# Single substitutions in a nanobody directed at a Suppressor of fused-like protein

The target was a Suppressor of fused-like domain-containing protein from Bacteroidota, represented by this sequence: MSFWDKVKKIMSSGAEESSPDKKDTEITAGGSTVYRYEDQSDDKDPKNLFPEVQCVYLDEIEEHLTKYIAEPDMVFHEIISELVHIDVHWIKPSANYPYHILVTSGMSDLAMHVPDEVENKESYERAELMVVLPADWKIGEEEFQDDNNYWPVYFLKRLARFPHEYKTWLGYGHTIPNGMEAEDIANTGFGCMLLLPPMLSFDEEFLELKTKDGNLINFYAMIPVYKEEMDYKLEEGTDALLDLFDEYGISELVDIDRPNVCKDR

The starting binder was a 117-residue nanobody (VHH): EVQLVESGGGLVQPGRSLTLSCAASGFTSGIHSSGWYRQAPGKQRELVAAIAEKYTYYADSVKGRFTISRDNAKNSIYLQMNSLRPEDTALYYCAASGPSRPKDLYWGQGTQVTVSS

Structure prediction before any mutation:
Amino acid sequence: MSFWDKVKKIMSSGAEESSPDKKDTEITAGGSTVYRYEDQSDDKDPKNLFPEVQCVYLDEIEEHLTKYIAEPDMVFHEIISELVHIDVHWIKPSANYPYHILVTSGMSDLAMHVPDEVENKESYERAELMVVLPADWKIGEEEFQDDNNYWPVYFLKRLARFPHEYKTWLGYGHTIPNGMEAEDIANTGFGCMLLLPPMLSFDEEFLELKTKDGNLINFYAMIPVYKEEMDYKLEEGTDALLDLFDEYGISELVDIDRPNVCKDR
Amino acid sequence: EVQLVESGGGLVQPGRSLTLSCAASGFTSGIHSSGWYRQAPGKQRELVAAIAEKYTYYADSVKGRFTISRDNAKNSIYLQMNSLRPEDTALYYCAASGPSRPKDLYWGQGTQVTVSS
């Protein structure tokens, strides 16, 4: 069984997106719905800088991480937050997981705007994001002054806020390009984030947190990909891209030197 | 029943090398991740090295001197310790987890490494 076969199974049992909701919606040959959004103004309503609803599921998320992965060693807190208050929980390398694991809280404080056509849409309204970094990644307050070290945390926070800002949703298999041209991220050739079930902590019970108040929080791995890989996924579908990842031994662990498996396709 | 049995510890002079071995049994679906911890007297247990598939971790104090490896055919985990120093003196523990419950670590009983002239 390949590394990504379990992900394909999970995604085949999940909700299928199919319905256009706004202008600039189209369906690709690979079955993906493409949403296009106007840039938001930099002028923000000052009332949105201090969200009224904060830390709704923080304790439950920390308990969930502790149960299935490890107790977080440190938390990077936001001081000023727009729409939601996003914290990033850092789990340092251990014998179980010899890499850094960074997980958000606060994204799930608000329900995302899932289209009515999505079956069981209430099950997909709340999510948190995570990223897995190699053990030699430079993490810390001083290290994060360098965008080449900070971009994973930047994108965790940006994408956690994205569905609330644009009144939309994020789900497994979604790709979010870095700007309209999928521009290079920091010192890498990556241009896009792909959201998939977390594989490196592959206990299926981790994927979903049933909250005490009756909501469901999904956890998505944020995986940086090349523009060509996003384009291939849009044309051929997510399963086809995951077959290539299996061929090249690519996992959700960030590796800025990994091959672009879709270069010249 | 899962069992981890360490061997290869002993008394060595500074600058010499040792290889620690950990024989794992009872992991019916194989090993997900494994590593070596050490505990010196009066100190807290610390992670020394870990390996999961192709991903490795080394504590700063041992980088460049220690190498972790795994032999899946033998269900064995190794720690090659080169250029040993007196501060490497500790009880060394093997730890590993299986793929169905990767958070749950199993531990060996430990093997003593003493580095002194």

The site centred on the target loop from Pro93 to Tyr99, flanked by helical residues Lys67 to Ile69 and by a loop carrying Gly249, Ser251 and Leu253. The nanobody met it with all three complementarity-determining regions (CDRs) and part of its framework. All structures and effects described here were computed rather than measured. Residues are numbered sequentially along each chain, not by an antibody scheme.

## Step 1: Tyr55→Met

Methionine replaced Tyr55 of CDR2, which lay against target Tyr99 and Leu253 and hydrogen-bonded to Ser251. With Tyr55→Met applied, predicted binding was reduced relative to the starting design, which was retained. The variant could not be placed confidently on the target. Methionine has neither a ring nor a hydroxyl, so both packing and hydrogen bonding may have suffered.

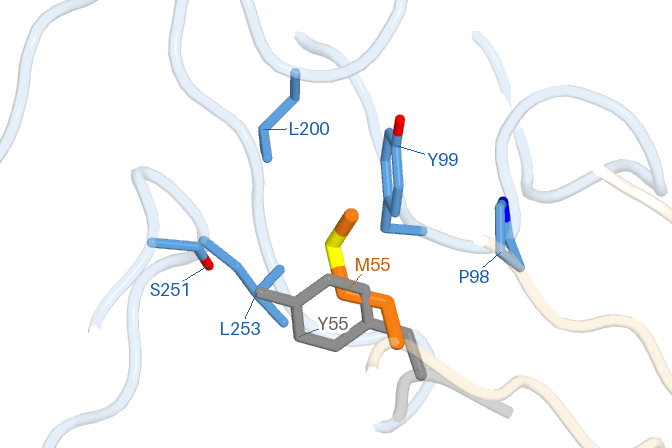
Tyr55→Met, with the old side chain in gray, the new one in orange, and target Pro98, Tyr99, Leu200, Ser251 and Leu253 in blue. In every panel, a dashed line is a polar contact in that particular model; the text goes by what most predictions agree on, which may be fewer bonds.

## Step 2: Pro102→Leu

Pro102 of CDR3, which rested on target Tyr97 and hydrogen-bonded through its backbone to Asn96, was changed to leucine. The modelled interface after this substitution was far less stable than the original, and proline stayed. No reliable binding geometry emerged. Proline restricts backbone rotation and plausibly held CDR3 in a shape suited to the target loop.

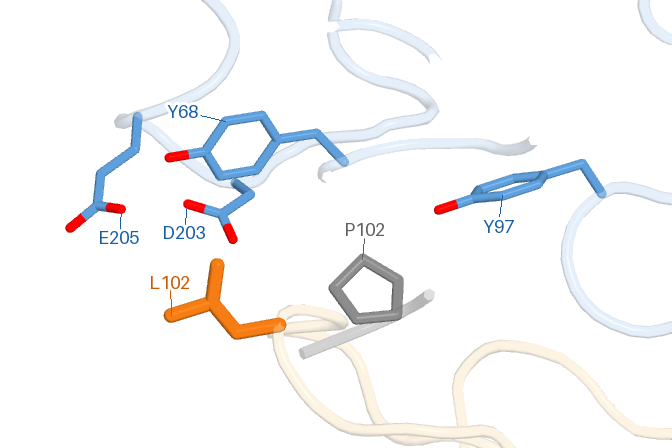
Pro102→Leu, overlaid on the earlier design's pose, with target Tyr68, Tyr97, Asp203 and Glu205.

## Step 3: Ala50→Pro

Proline was introduced at Ala50 of CDR2, a residue in contact with target Ala95. The variant's predicted grip loosened greatly, and it was discarded. Its position on the target was uncertain, but proline removes a backbone hydrogen-bond donor and adds a ring, which could have distorted the strand or crowded the target.

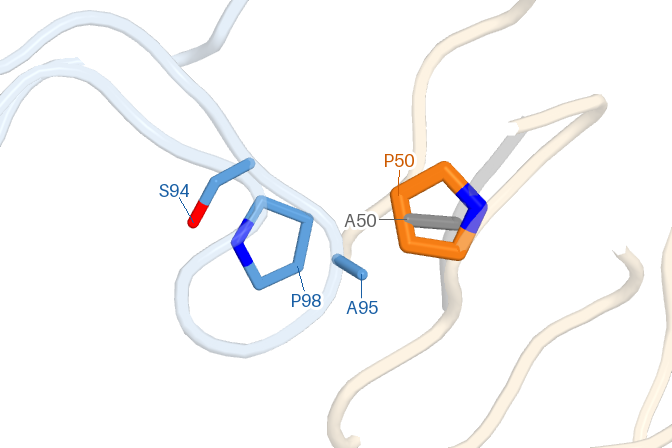
Ala50→Pro beside target Ser94, Ala95 and Pro98.

## Step 4: Ala52→Val

Ala52 of CDR2, which touched target Pro98, became valine. Recognition of the target was predicted to deteriorate should this substitution be made, so the starting design remained the best design so far. The new contacts could not be assigned with confidence. Valine branches immediately beside the backbone, where there may have been little room.

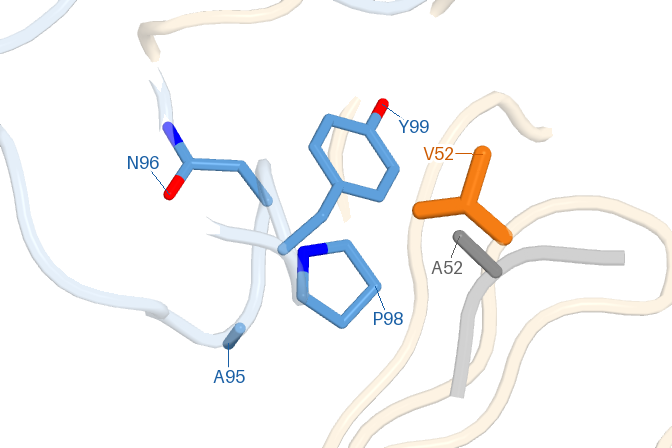
Ala52→Val with target Ala95, Asn96, Pro98 and Tyr99.

## Step 5: Ser100→Asp

Aspartate replaced Ser100 of CDR3, which only grazed target Asp203. The variant was expected to show stronger binding than the best design so far, and it was carried forward. Asp100 made no persistent contact with the target, so the contacts did not explain the gain. An effect on loop conformation or overall charge was possible.

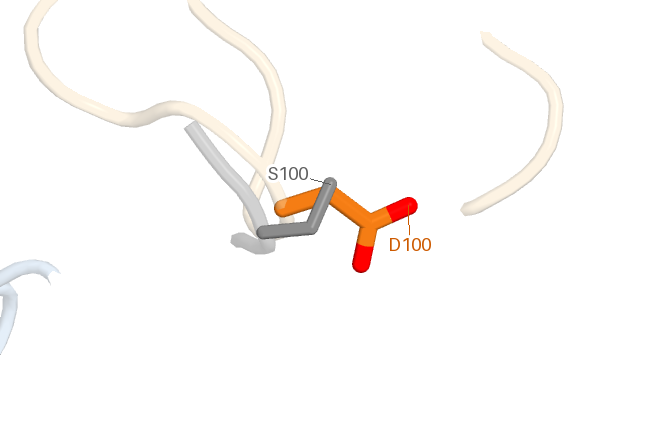
Ser100→Asp, with no target residue near enough to be drawn.

## Step 6: Asp100→Arg

The binder's new Asp100, which lacked a stable partner on the target, was next exchanged for arginine. With the charge reversed, computed binding was reduced, and aspartate was kept. Arg100 brushed target Asp203 without forming a salt bridge. The preference at this position therefore seemed to be indirect.

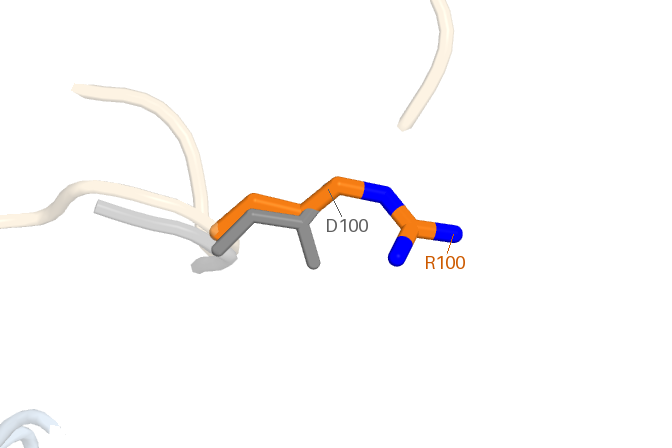
Asp100→Arg, with no target residue within drawing range.

## Step 7: Ser34→Arg

Ser34 of CDR1, in marginal contact with target Ala95, was changed to arginine. The interface afterwards was predicted to be much less stable, and the substitution was dropped. The complex could not be modelled confidently. A long, charged side chain probably could not be accommodated so near the centre of the binding surface.

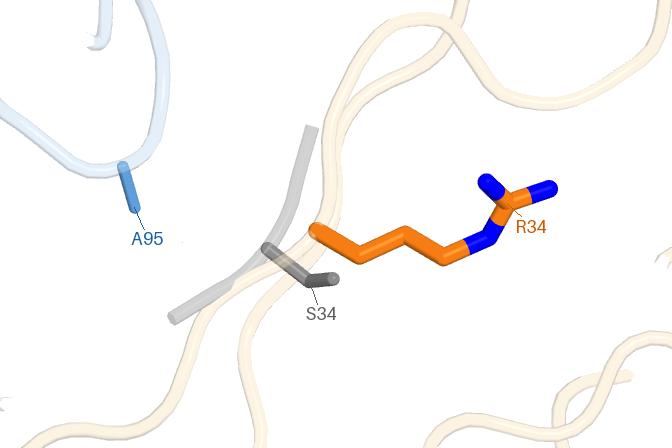
Ser34→Arg beside target Ala95.

## Step 8: Lys103→Arg

Arginine replaced Lys103 of CDR3, which lay along target Lys67, Tyr68 and Ile69 and hydrogen-bonded through its backbone to Asn96. The variant's modelled grip neither tightened nor loosened appreciably, and it was not adopted. Arg103 preserved these contacts and added a hydrogen bond to the backbone of target Thr66. That bond may have done little more than repay the cost of ordering and desolvating a flexible side chain.

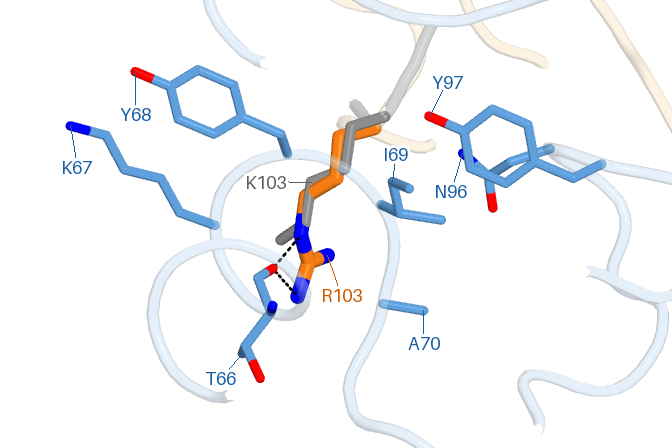
Lys103→Arg with target Thr66 to Ala70, Asn96 and Tyr97.

## Step 9: Lys103→Val

The same lysine, still lying along the target helix, was then changed to valine. Recognition was predicted to improve with this substitution, which joined Asp100 in the best design so far. Val103 gave up target Lys67 but stayed against Tyr68 and Ile69, and its backbone hydrogen-bonded to Asn96 and Tyr97. Elsewhere, binder Tyr55 gained contact with target Pro98 and Pro134 and a hydrogen bond to the Ala135 backbone. A compact hydrophobic residue plausibly suited the nonpolar patch on the helix better than either long cation.

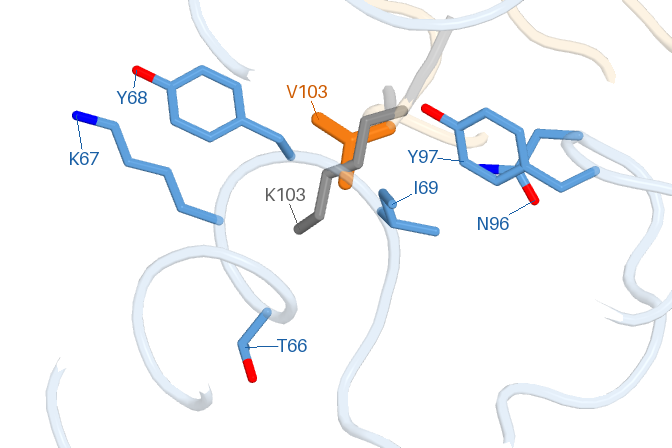
Lys103→Val with target Thr66 to Ile69, Asn96 and Tyr97.

## Step 10: Ala52→Met

Binder Ala52, the neighbour of target Pro98, was replaced with methionine. The variant was expected to bind on a par with the best design so far, and alanine was retained. Met52 reached target Tyr99 as well as Pro98, but binder Tyr55 lost the contacts it had just gained, perhaps offsetting any benefit. The contrast with valine suggested that early branching mattered more here than size.

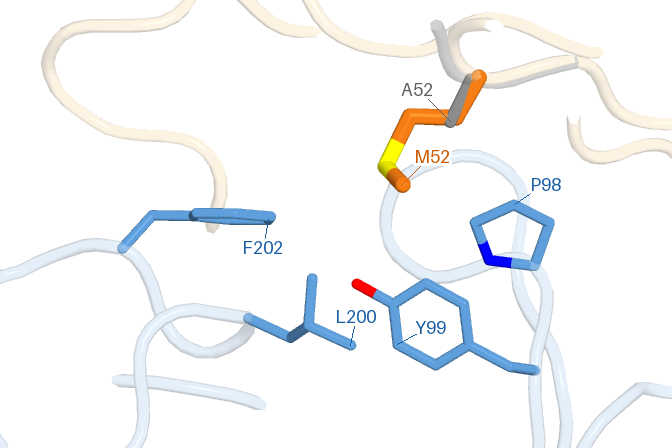
Ala52→Met with target Pro98, Tyr99, Leu200 and Phe202.

## Step 11: His32→Phe

His32 of CDR1, which hydrogen-bonded to the backbone of target Asn96 and touched Ser201, became phenylalanine. With His32→Phe applied, predicted binding was reduced, so histidine stayed. Phe32 only skimmed target Asn96 and Leu200, while binder Tyr55 traded its contacts with target Pro98, Pro134 and Ala135 for a hydrogen bond to Ser251. The likely cost was the loss of histidine's hydrogen bond, which an all-carbon ring cannot supply.

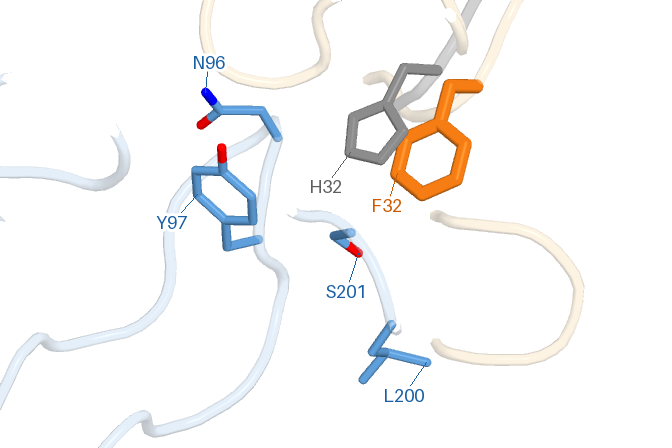
His32→Phe with target Asn96, Tyr97, Leu200 and Ser201.

## Step 12: Glu53→Trp

Tryptophan replaced Glu53 of CDR2, which had no lasting contact with the target. The computed interface after Glu53→Trp was more stable, and the variant became the best design so far. Trp53 settled against target Phe3 and Ser251, and its broad ring probably helped by burying additional surface.

Other contacts shifted too. Binder Ser33 and Tyr55 gained hydrogen bonds to the target's Asn96 backbone and Ser251, respectively, and binder Ala50 regained contact with target Ala95. Binder His32 and Tyr55 ceased to rest on target Ser201 and Pro98, respectively, and a backbone hydrogen bond between binder Ser34 and target Ala95 disappeared.

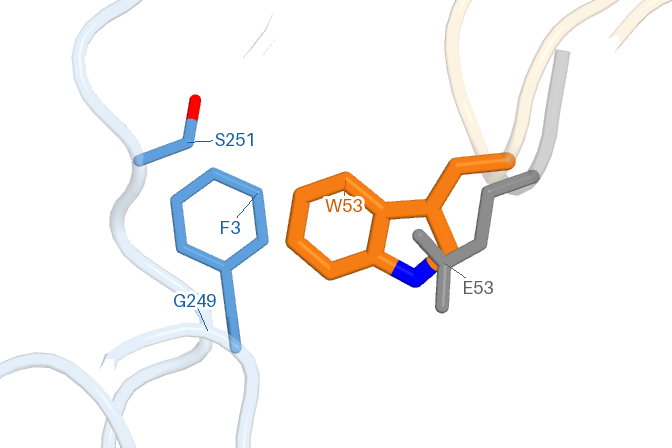
Glu53→Trp with target Phe3, Gly249 and Ser251.

## Step 13: Leu105→Val

Leu105 of CDR3, which covered target Ala95 and Asn96, was changed to valine. The variant's predicted grip loosened, and leucine was kept. Val105 touched only target Asn96, and binder Val103 lost its backbone hydrogen bond to that residue. Valine was apparently too short to reach target Ala95.

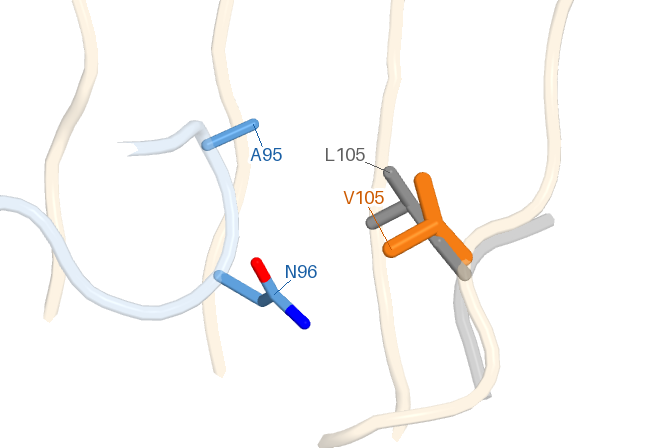
Leu105→Val with target Ala95 and Asn96.

## Step 14: Ser33→Leu

Leucine replaced Ser33 of CDR1, which sat against target Asn96 and hydrogen-bonded to the backbone of Ala95 and Asn96. Recognition was predicted to deteriorate sharply should this substitution be made, and it was rejected. No dependable arrangement of the complex was obtained. Leucine presumably removed the hydroxyl's hydrogen bonds while forcing bulk into a confined space.

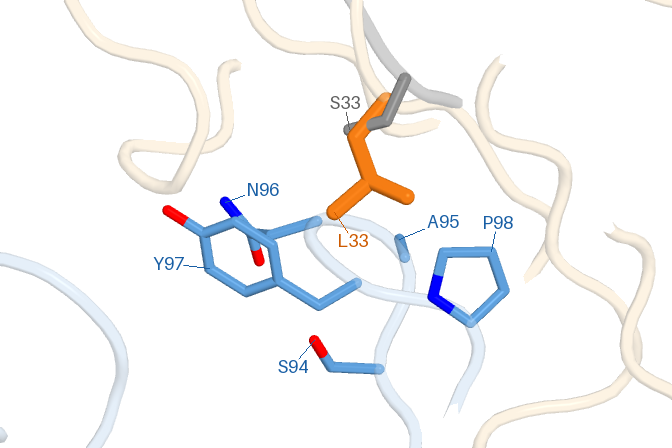
Ser33→Leu, overlaid on the earlier design's pose, with target Ser94 to Pro98.

## The resulting design: Glu53→Trp/Ser100→Asp/Lys103→Val

The best design overall had this sequence: EVQLVESGGGLVQPGRSLTLSCAASGFTSGIHSSGWYRQAPGKQRELVAAIAWKYTYYADSVKGRFTISRDNAKNSIYLQMNSLRPEDTALYYCAASGPDRPVDLYWGQGTQVTVSS

Its predicted binding was far stronger than that of the starting nanobody, and its interface was modelled with confidence. That interface included a salt bridge between binder Arg101 and target Asp203, which could not be credited to any single substitution.

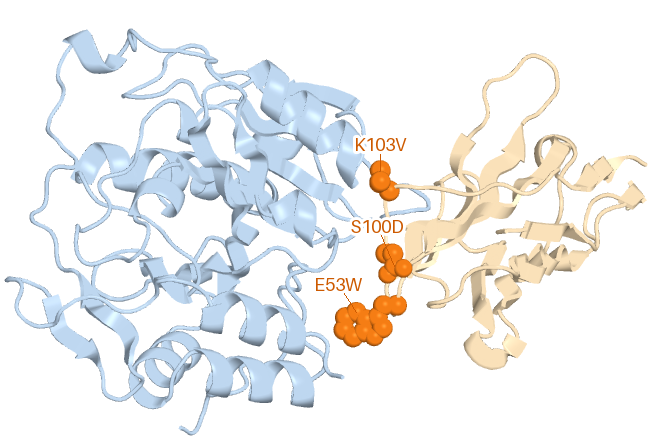
The whole final complex, with the target in pale blue, the binder in pale orange, and side chains differing from the start as orange spheres.

## What the predictions favoured

The predictions favoured a close fit around the target's Pro93 to Tyr99 loop. On the binder, this meant small residues at Ser33, Ser34 and Ala50, hydrogen-bonding side chains at His32 and Ser33, a rigid Pro102 and the full reach of Leu105. Position 52 accepted alanine or methionine but fared worse with valine. Binder Tyr37, Leu47 and Tyr57 also lined this loop, although they were never varied.

Around that core, the preferred binder residues were aromatic or hydrophobic: Trp53 against target Phe3 and Ser251, Tyr55 against target Tyr99 and Leu253 with a hydrogen bond to Ser251, and compact Val103 against target Tyr68 and Ile69. Aspartate was favoured over serine and arginine at binder position 100, for reasons the contacts did not reveal. The changes most strongly disfavoured were bulky residues at binder positions 33 and 34, proline at 50, and the exchange of Pro102 for leucine.